# Design review: a nanobody against a TerB family protein

Target, a tellurite resistance TerB family protein from Paracoccus yeei: CPEPAARQFPPHSRHDPDFLEAVCASAALVAGADGEIEDSEVDAAVKAVKANKALAQGFDQQTIDRTINTMLDRAGGGGVGRSGLRKEIMEVSKDPELAEAVILTALDVAEADGEIEPAEQKLLESLAKDMGVDLARLAA

Starting nanobody: QVQLVESGGGLVRTGGSLRLSCAASGSIGRRSVTKWYRQAPGLQREWIATINHRGYTKYASSVEGRFTGSRENEETVYLYLNNLEPEDTAVYYCEVLNFILKESYWGQGTQVTVSS

Residues are numbered sequentially along each chain, not by an antibody scheme. All structures and outcomes here were computed, and real binding may differ.

The site combined an acidic stretch of the target (Asp108, Glu111 and the loop around Glu115) with a nonpolar patch (Leu107, Leu135, Ala136, Ala139) near its C-terminus. The binder's CDR1 and CDR2 met the acidic stretch, including a salt bridge from Lys35 to Glu115, while CDR3 covered the patch. Each candidate was compared with the working design, the best so far.

## 1. Arg31 to Lys, Ile100 to Met

Carrying Arg31 to Lys and Ile100 to Met, the binder was predicted to attach far less firmly. In CDR1, Arg31 had formed salt bridges with the target's Asp108 and Glu111. In CDR3, Ile100 had rested on the target's Leu107, Leu135 and Ala139. Charge and hydrophobicity were conserved, yet no reliable pose emerged, suggesting that shape mattered at one or both positions.

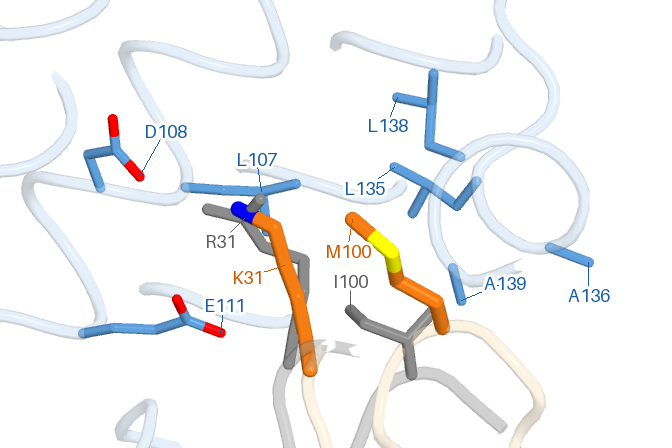
Arg31 to Lys and Ile100 to Met near the target's Leu107, Asp108, Glu111 and Leu135, with old side chains gray, new ones orange and target residues blue. These views use one predicted model apiece and draw its polar contacts as dashes; some don't hold up in repeat predictions, and the text doesn't count them.

## 2. Arg30 to Pro, Ile100 to Phe

Arg30 to Pro with Ile100 to Phe was flagged for a large predicted affinity loss. The binding position became uncertain. Arg30 in CDR1 had hydrogen-bonded to the backbone of the target's Ala139 and Ala140. Proline lacks a backbone NH and phenylalanine could crowd the nonpolar patch, so either might have been responsible.

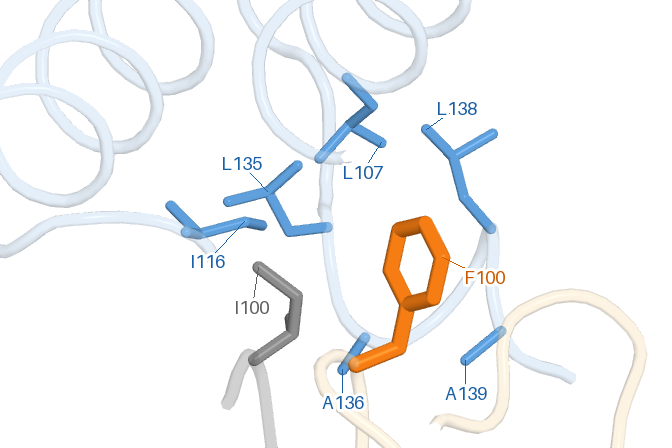
Ile100 to Phe beside the target's Leu107, Leu135 and Ala139.

## 3. Ile100 to Lys, Lys102 to Thr

Put simply, Ile100 to Lys and Lys102 to Thr made the modelled binder stick far less tightly. It found no dependable placement. Lys102 in CDR3 had only grazed the target's Gln121 and Glu125, so the charge introduced against the nonpolar patch was the likelier cause.

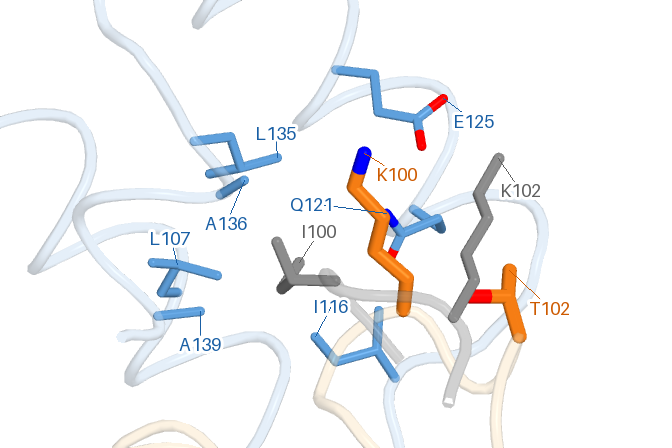
Ile100 to Lys and Lys102 to Thr near the target's Leu107, Gln121, Glu125 and Leu135.

## 4. Arg31 to Lys, Asn52 to Thr

For Arg31 to Lys with Asn52 to Thr, the predicted verdict was a severely impaired binder. Its pose was unresolved. Asn52 in CDR2 had hydrogen-bonded to the backbone of the target's Glu111 and Gly114, which the shorter threonine might not reach. Lysine may also have been unable to span both acids as arginine had.

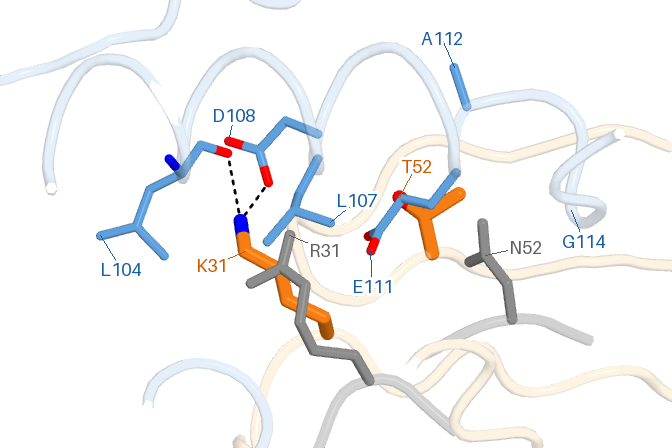
Arg31 to Lys and Asn52 to Thr near the target's Asp108, Glu111 and Gly114.

## 5. Arg54 to Met

With Arg54 to Met, the binder was expected to attach more firmly, and this became the working design. The CDR2 residue exchanged its salt bridge with the target's Asp108 for packing against it. Binder Asn52 gained a hydrogen bond to the backbone of Ala112, and Tyr56 moved from the target's Asp113 and Gly114 to Lys47. With Arg31 already pairing with Asp108, a second arginine may have been unnecessary.

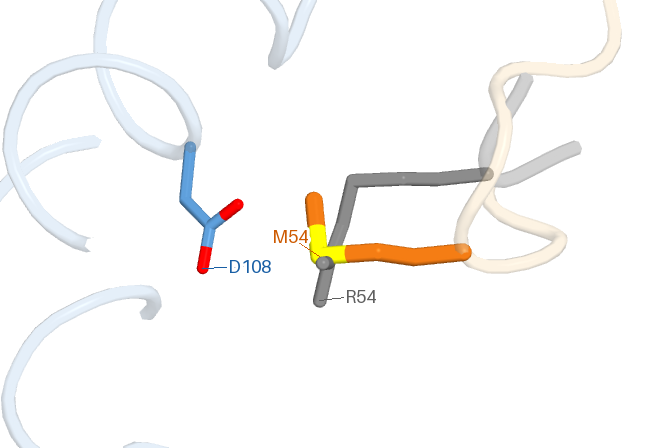
Arg54 to Met beside the target's Asp108.

## 6. Arg30 to Ile, Phe99 to Tyr

Arg30 to Ile with Phe99 to Tyr was flagged as making little predicted difference to affinity, and was not kept. Ile30 preserved the main-chain bond to the target's Ala139 and removed a like-charge approach to Arg137, but gave up other hydrogen bonds to that tail. In CDR3, Tyr99 stayed on the target's Glu115 and Ile116, left Gly114 and bonded to Gln121 through its backbone. Gains and losses may have cancelled.

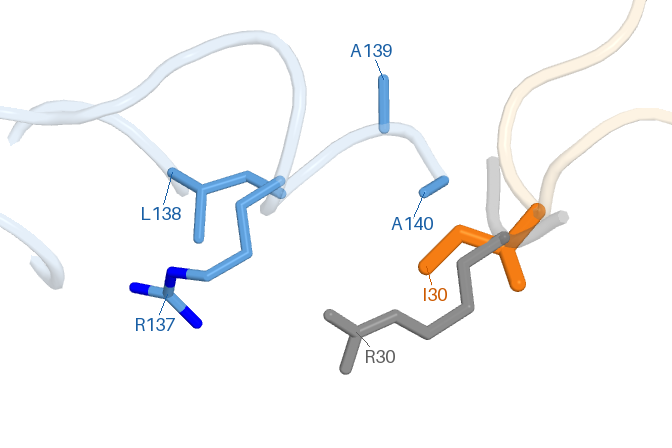
Arg30 to Ile beside the target's Arg137, Leu138, Ala139 and Ala140.

## 7. Val33 to Thr

Val33 to Thr left the binder predicted to stick about as before, so the working design stood. Valine in CDR1 had packed against the target's Gly114, which the similarly sized threonine only brushed. That contact apparently counted for little.

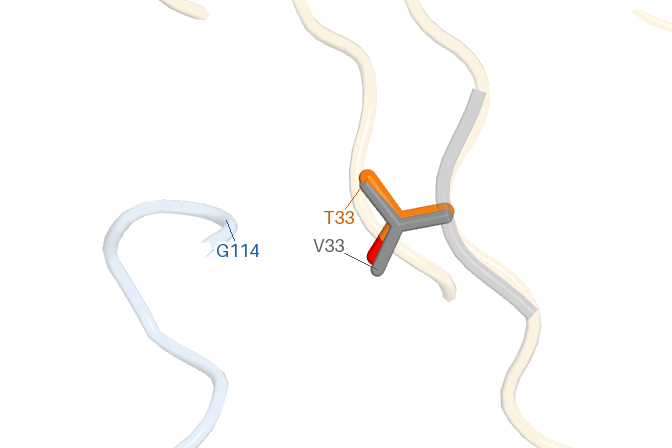
Val33 to Thr beside the target's Gly114.

## 8. His53 to Ser, Ile100 to Val

The computed verdict on His53 to Ser with Ile100 to Val was a much weaker binder. No convincing complex formed. His53 in CDR2 had hydrogen-bonded to the target's Glu111. Both replacements were smaller, and valine may have underfilled the nonpolar patch, although the effects could not be separated.

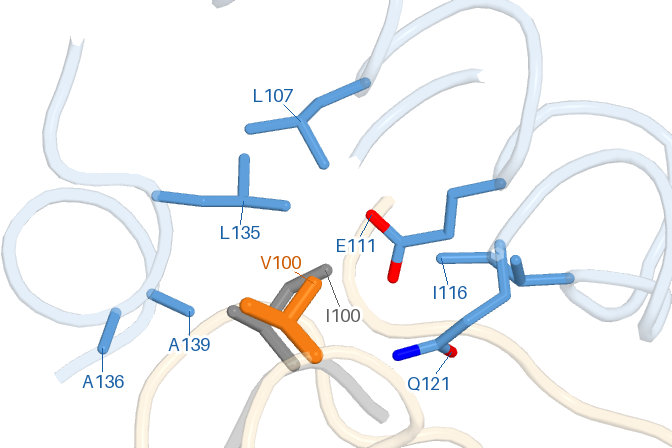
Ile100 to Val near the target's Leu107, Leu135 and Ala139.

## 9. His53 to Pro

Carrying His53 to Pro, the binder was predicted to hold more firmly, and the substitution was kept. Packing on the target's Glu111 replaced the hydrogen bond, and binder Asn98 lost its bond to the backbone of Ala139. These contacts did not explain the gain, though proline may have stiffened CDR2 in a suitable shape.

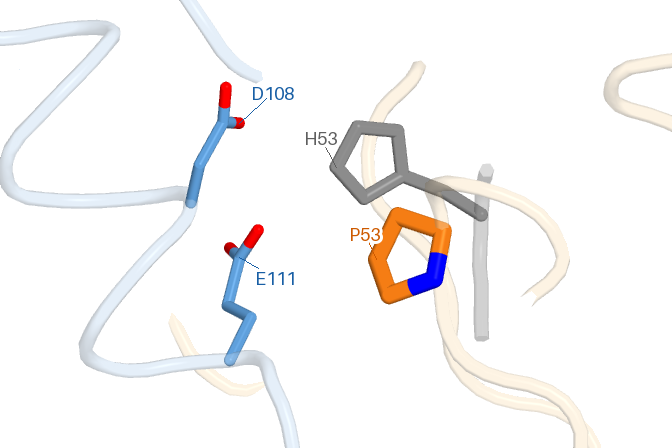
His53 to Pro beside the target's Asp108 and Glu111.

## 10. Val33 to Thr, Phe99 to Leu

Val33 to Thr with Phe99 to Leu was flagged for a predicted affinity gain, and both were carried forward. Thr33 lay against the target's Gly114, Leu99 covered Gly114, Glu115 and Ile116 as phenylalanine had, and binder Asn98 regained its bond to Ala139. Threonine's earlier neutrality hinted that the smaller leucine fitted this loop better, but that comparison predated Pro53.

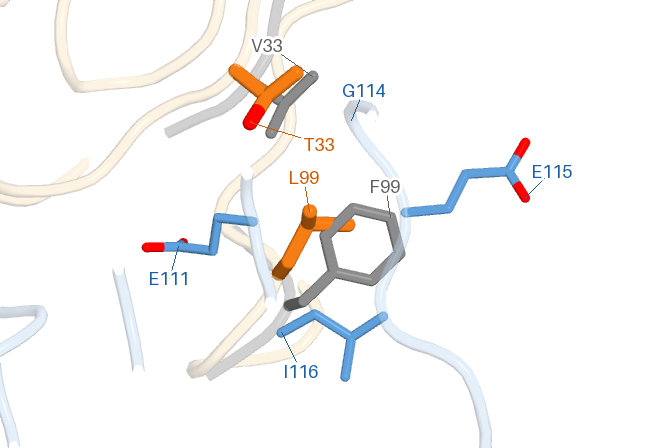
Val33 to Thr and Phe99 to Leu near the target's Gly114, Glu115 and Ile116.

## 11. Arg31 to Glu, Met54 to Leu

In short, Arg31 to Glu and Met54 to Leu were expected to loosen binding greatly. The candidate could not be placed with confidence. Glutamate put a negative charge where arginine had paired with the target's Asp108 and Glu111. Repulsion probably outweighed the milder change at position 54, which had packed on Asp108.

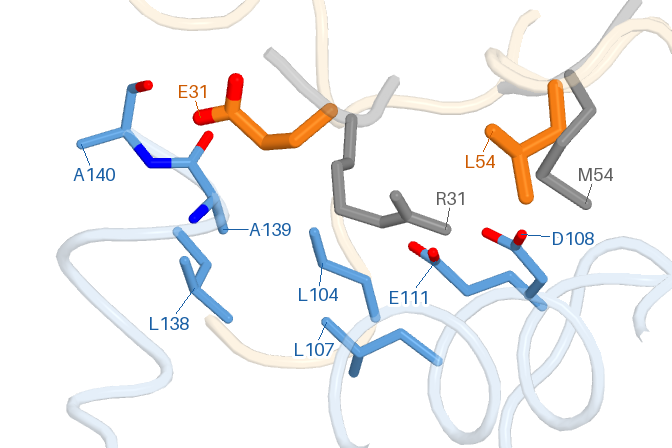
Arg31 to Glu and Met54 to Leu, laid onto the earlier design's pose, near the target's Asp108 and Glu111.

## 12. Asn98 to Tyr, Leu101 to Arg

Asn98 to Tyr with Leu101 to Arg, both in CDR3, was judged a heavily impaired binder in the prediction. Tyr98 leaned on the target's Ala140 instead of hydrogen-bonding to Ala139. Leu101 had packed on the target's Ala136 and Ala139, whereas arginine hardly made contact. Binder Arg30 also lost its bonds to the tail, suggesting that the larger side chains disturbed this whole edge.

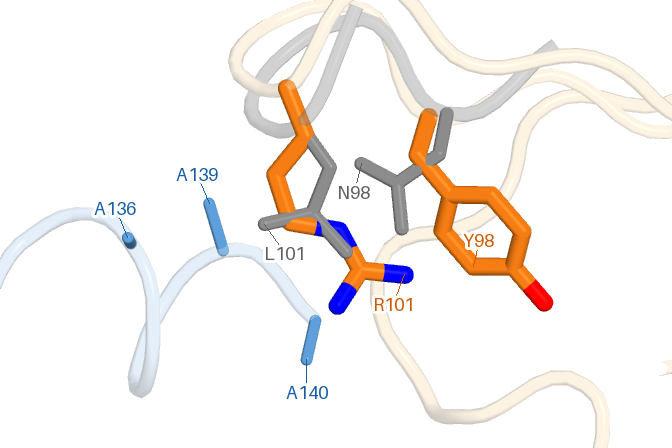
Asn98 to Tyr and Leu101 to Arg near the target's Ala136, Ala139 and Ala140.

## 13. Arg30 to Lys, Pro53 to Val

With Arg30 to Lys and Pro53 to Val, the modelled binder attached less firmly. Lys30 merely skimmed the target's Ala140, without arginine's hydrogen bonds to the tail. Val53 still touched the target's Glu111, but binder Arg31 stopped packing there. A looser tail, a more flexible CDR2 or both could account for the decline.

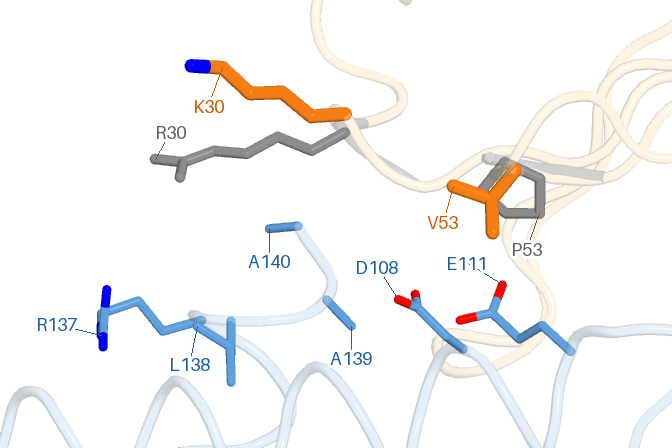
Arg30 to Lys and Pro53 to Val near the target's Glu111, Ala139 and Ala140.

## 14. Tyr56 to Ala, Leu101 to Pro

Tyr56 to Ala with Leu101 to Pro drew a flag for a steep predicted affinity loss. No trustworthy pose remained. Alanine removed the CDR2 ring that had rested on the target's Lys47, while proline may have bent CDR3 away from Ala136 and Ala139.

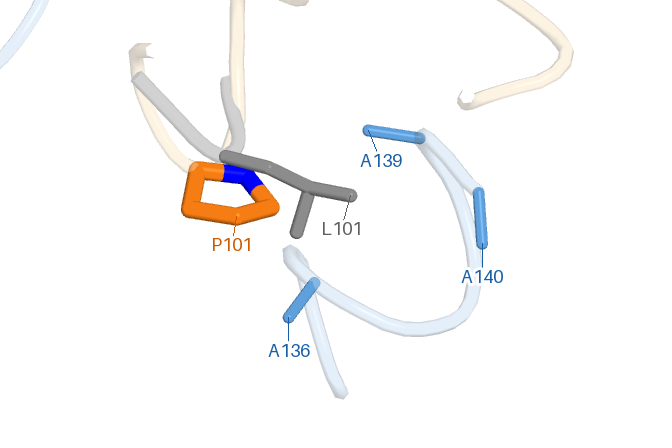
Leu101 to Pro beside the target's Ala136, Ala139 and Ala140.

## 15. Tyr56 to Trp, Glu103 to Leu

Put simply, Tyr56 to Trp and Glu103 to Leu made the binder stick more tightly in the prediction, and both were kept. The larger ring retained the target's Lys47 and also covered Ala48 and Ala112. Position 103 in CDR3 had no lasting target contact before or after, so tryptophan was the likelier contributor, although it was never tested alone.

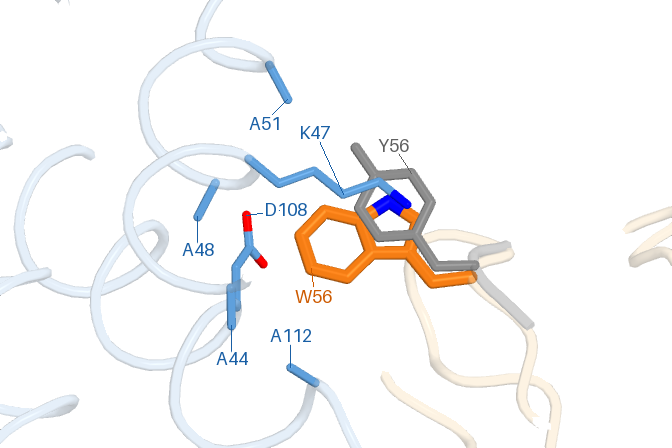
Tyr56 to Trp beside the target's Lys47, Ala48 and Ala112.

## The final design and what the target wants

Candidate 15 was the best overall, combining Thr33, Pro53, Met54, Trp56, Leu99 and Leu103. It was predicted to bind far better than the start, with a confidently modelled interface.

Final sequence: QVQLVESGGGLVRTGGSLRLSCAASGSIGRRSTTKWYRQAPGLQREWIATINPMGWTKYASSVEGRFTGSRENEETVYLYLNNLEPEDTAVYYCEVLNLILKLSYWGQGTQVTVSS

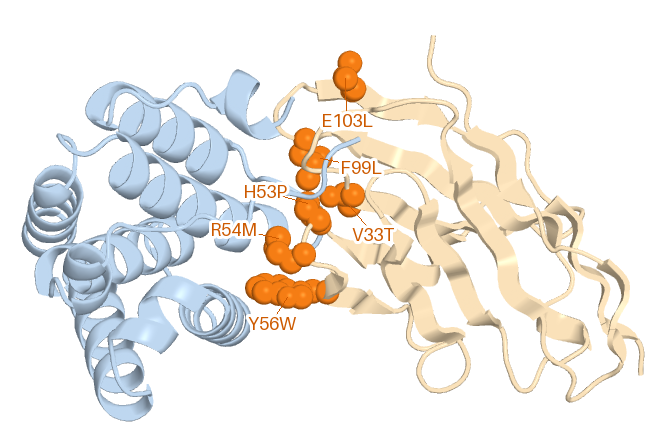
The final complex, with the target pale blue, the binder pale orange and side chains that differ from the start as orange spheres.

The predictions favored positive charge at specific binder positions: Arg31 against the target's Asp108 and Glu111, and Lys35 against Glu115. Nearby, they preferred nonpolar packing from Pro53 and Met54 to the original polar contacts, and supported a broad aromatic at 56 over the target's Lys47, Ala48 and Ala112.

In CDR3 they favored aliphatic side chains: Leu99 on the target's Gly114 to Ile116, Ile100 on Leu107, Leu135 and Ala139, and Leu101 on Ala136 and Ala139. Hydrogen bonds to the target's backbone, from binder Arg30, Asn52 and Asn98, completed the interface.

They argued against acid at 31, charge against the nonpolar patch, and proline at 30 or 101. Every candidate that replaced Arg31, Ile100 or Leu101 fared far worse, even with conservative substitutions, although each carried a second change that could share the blame.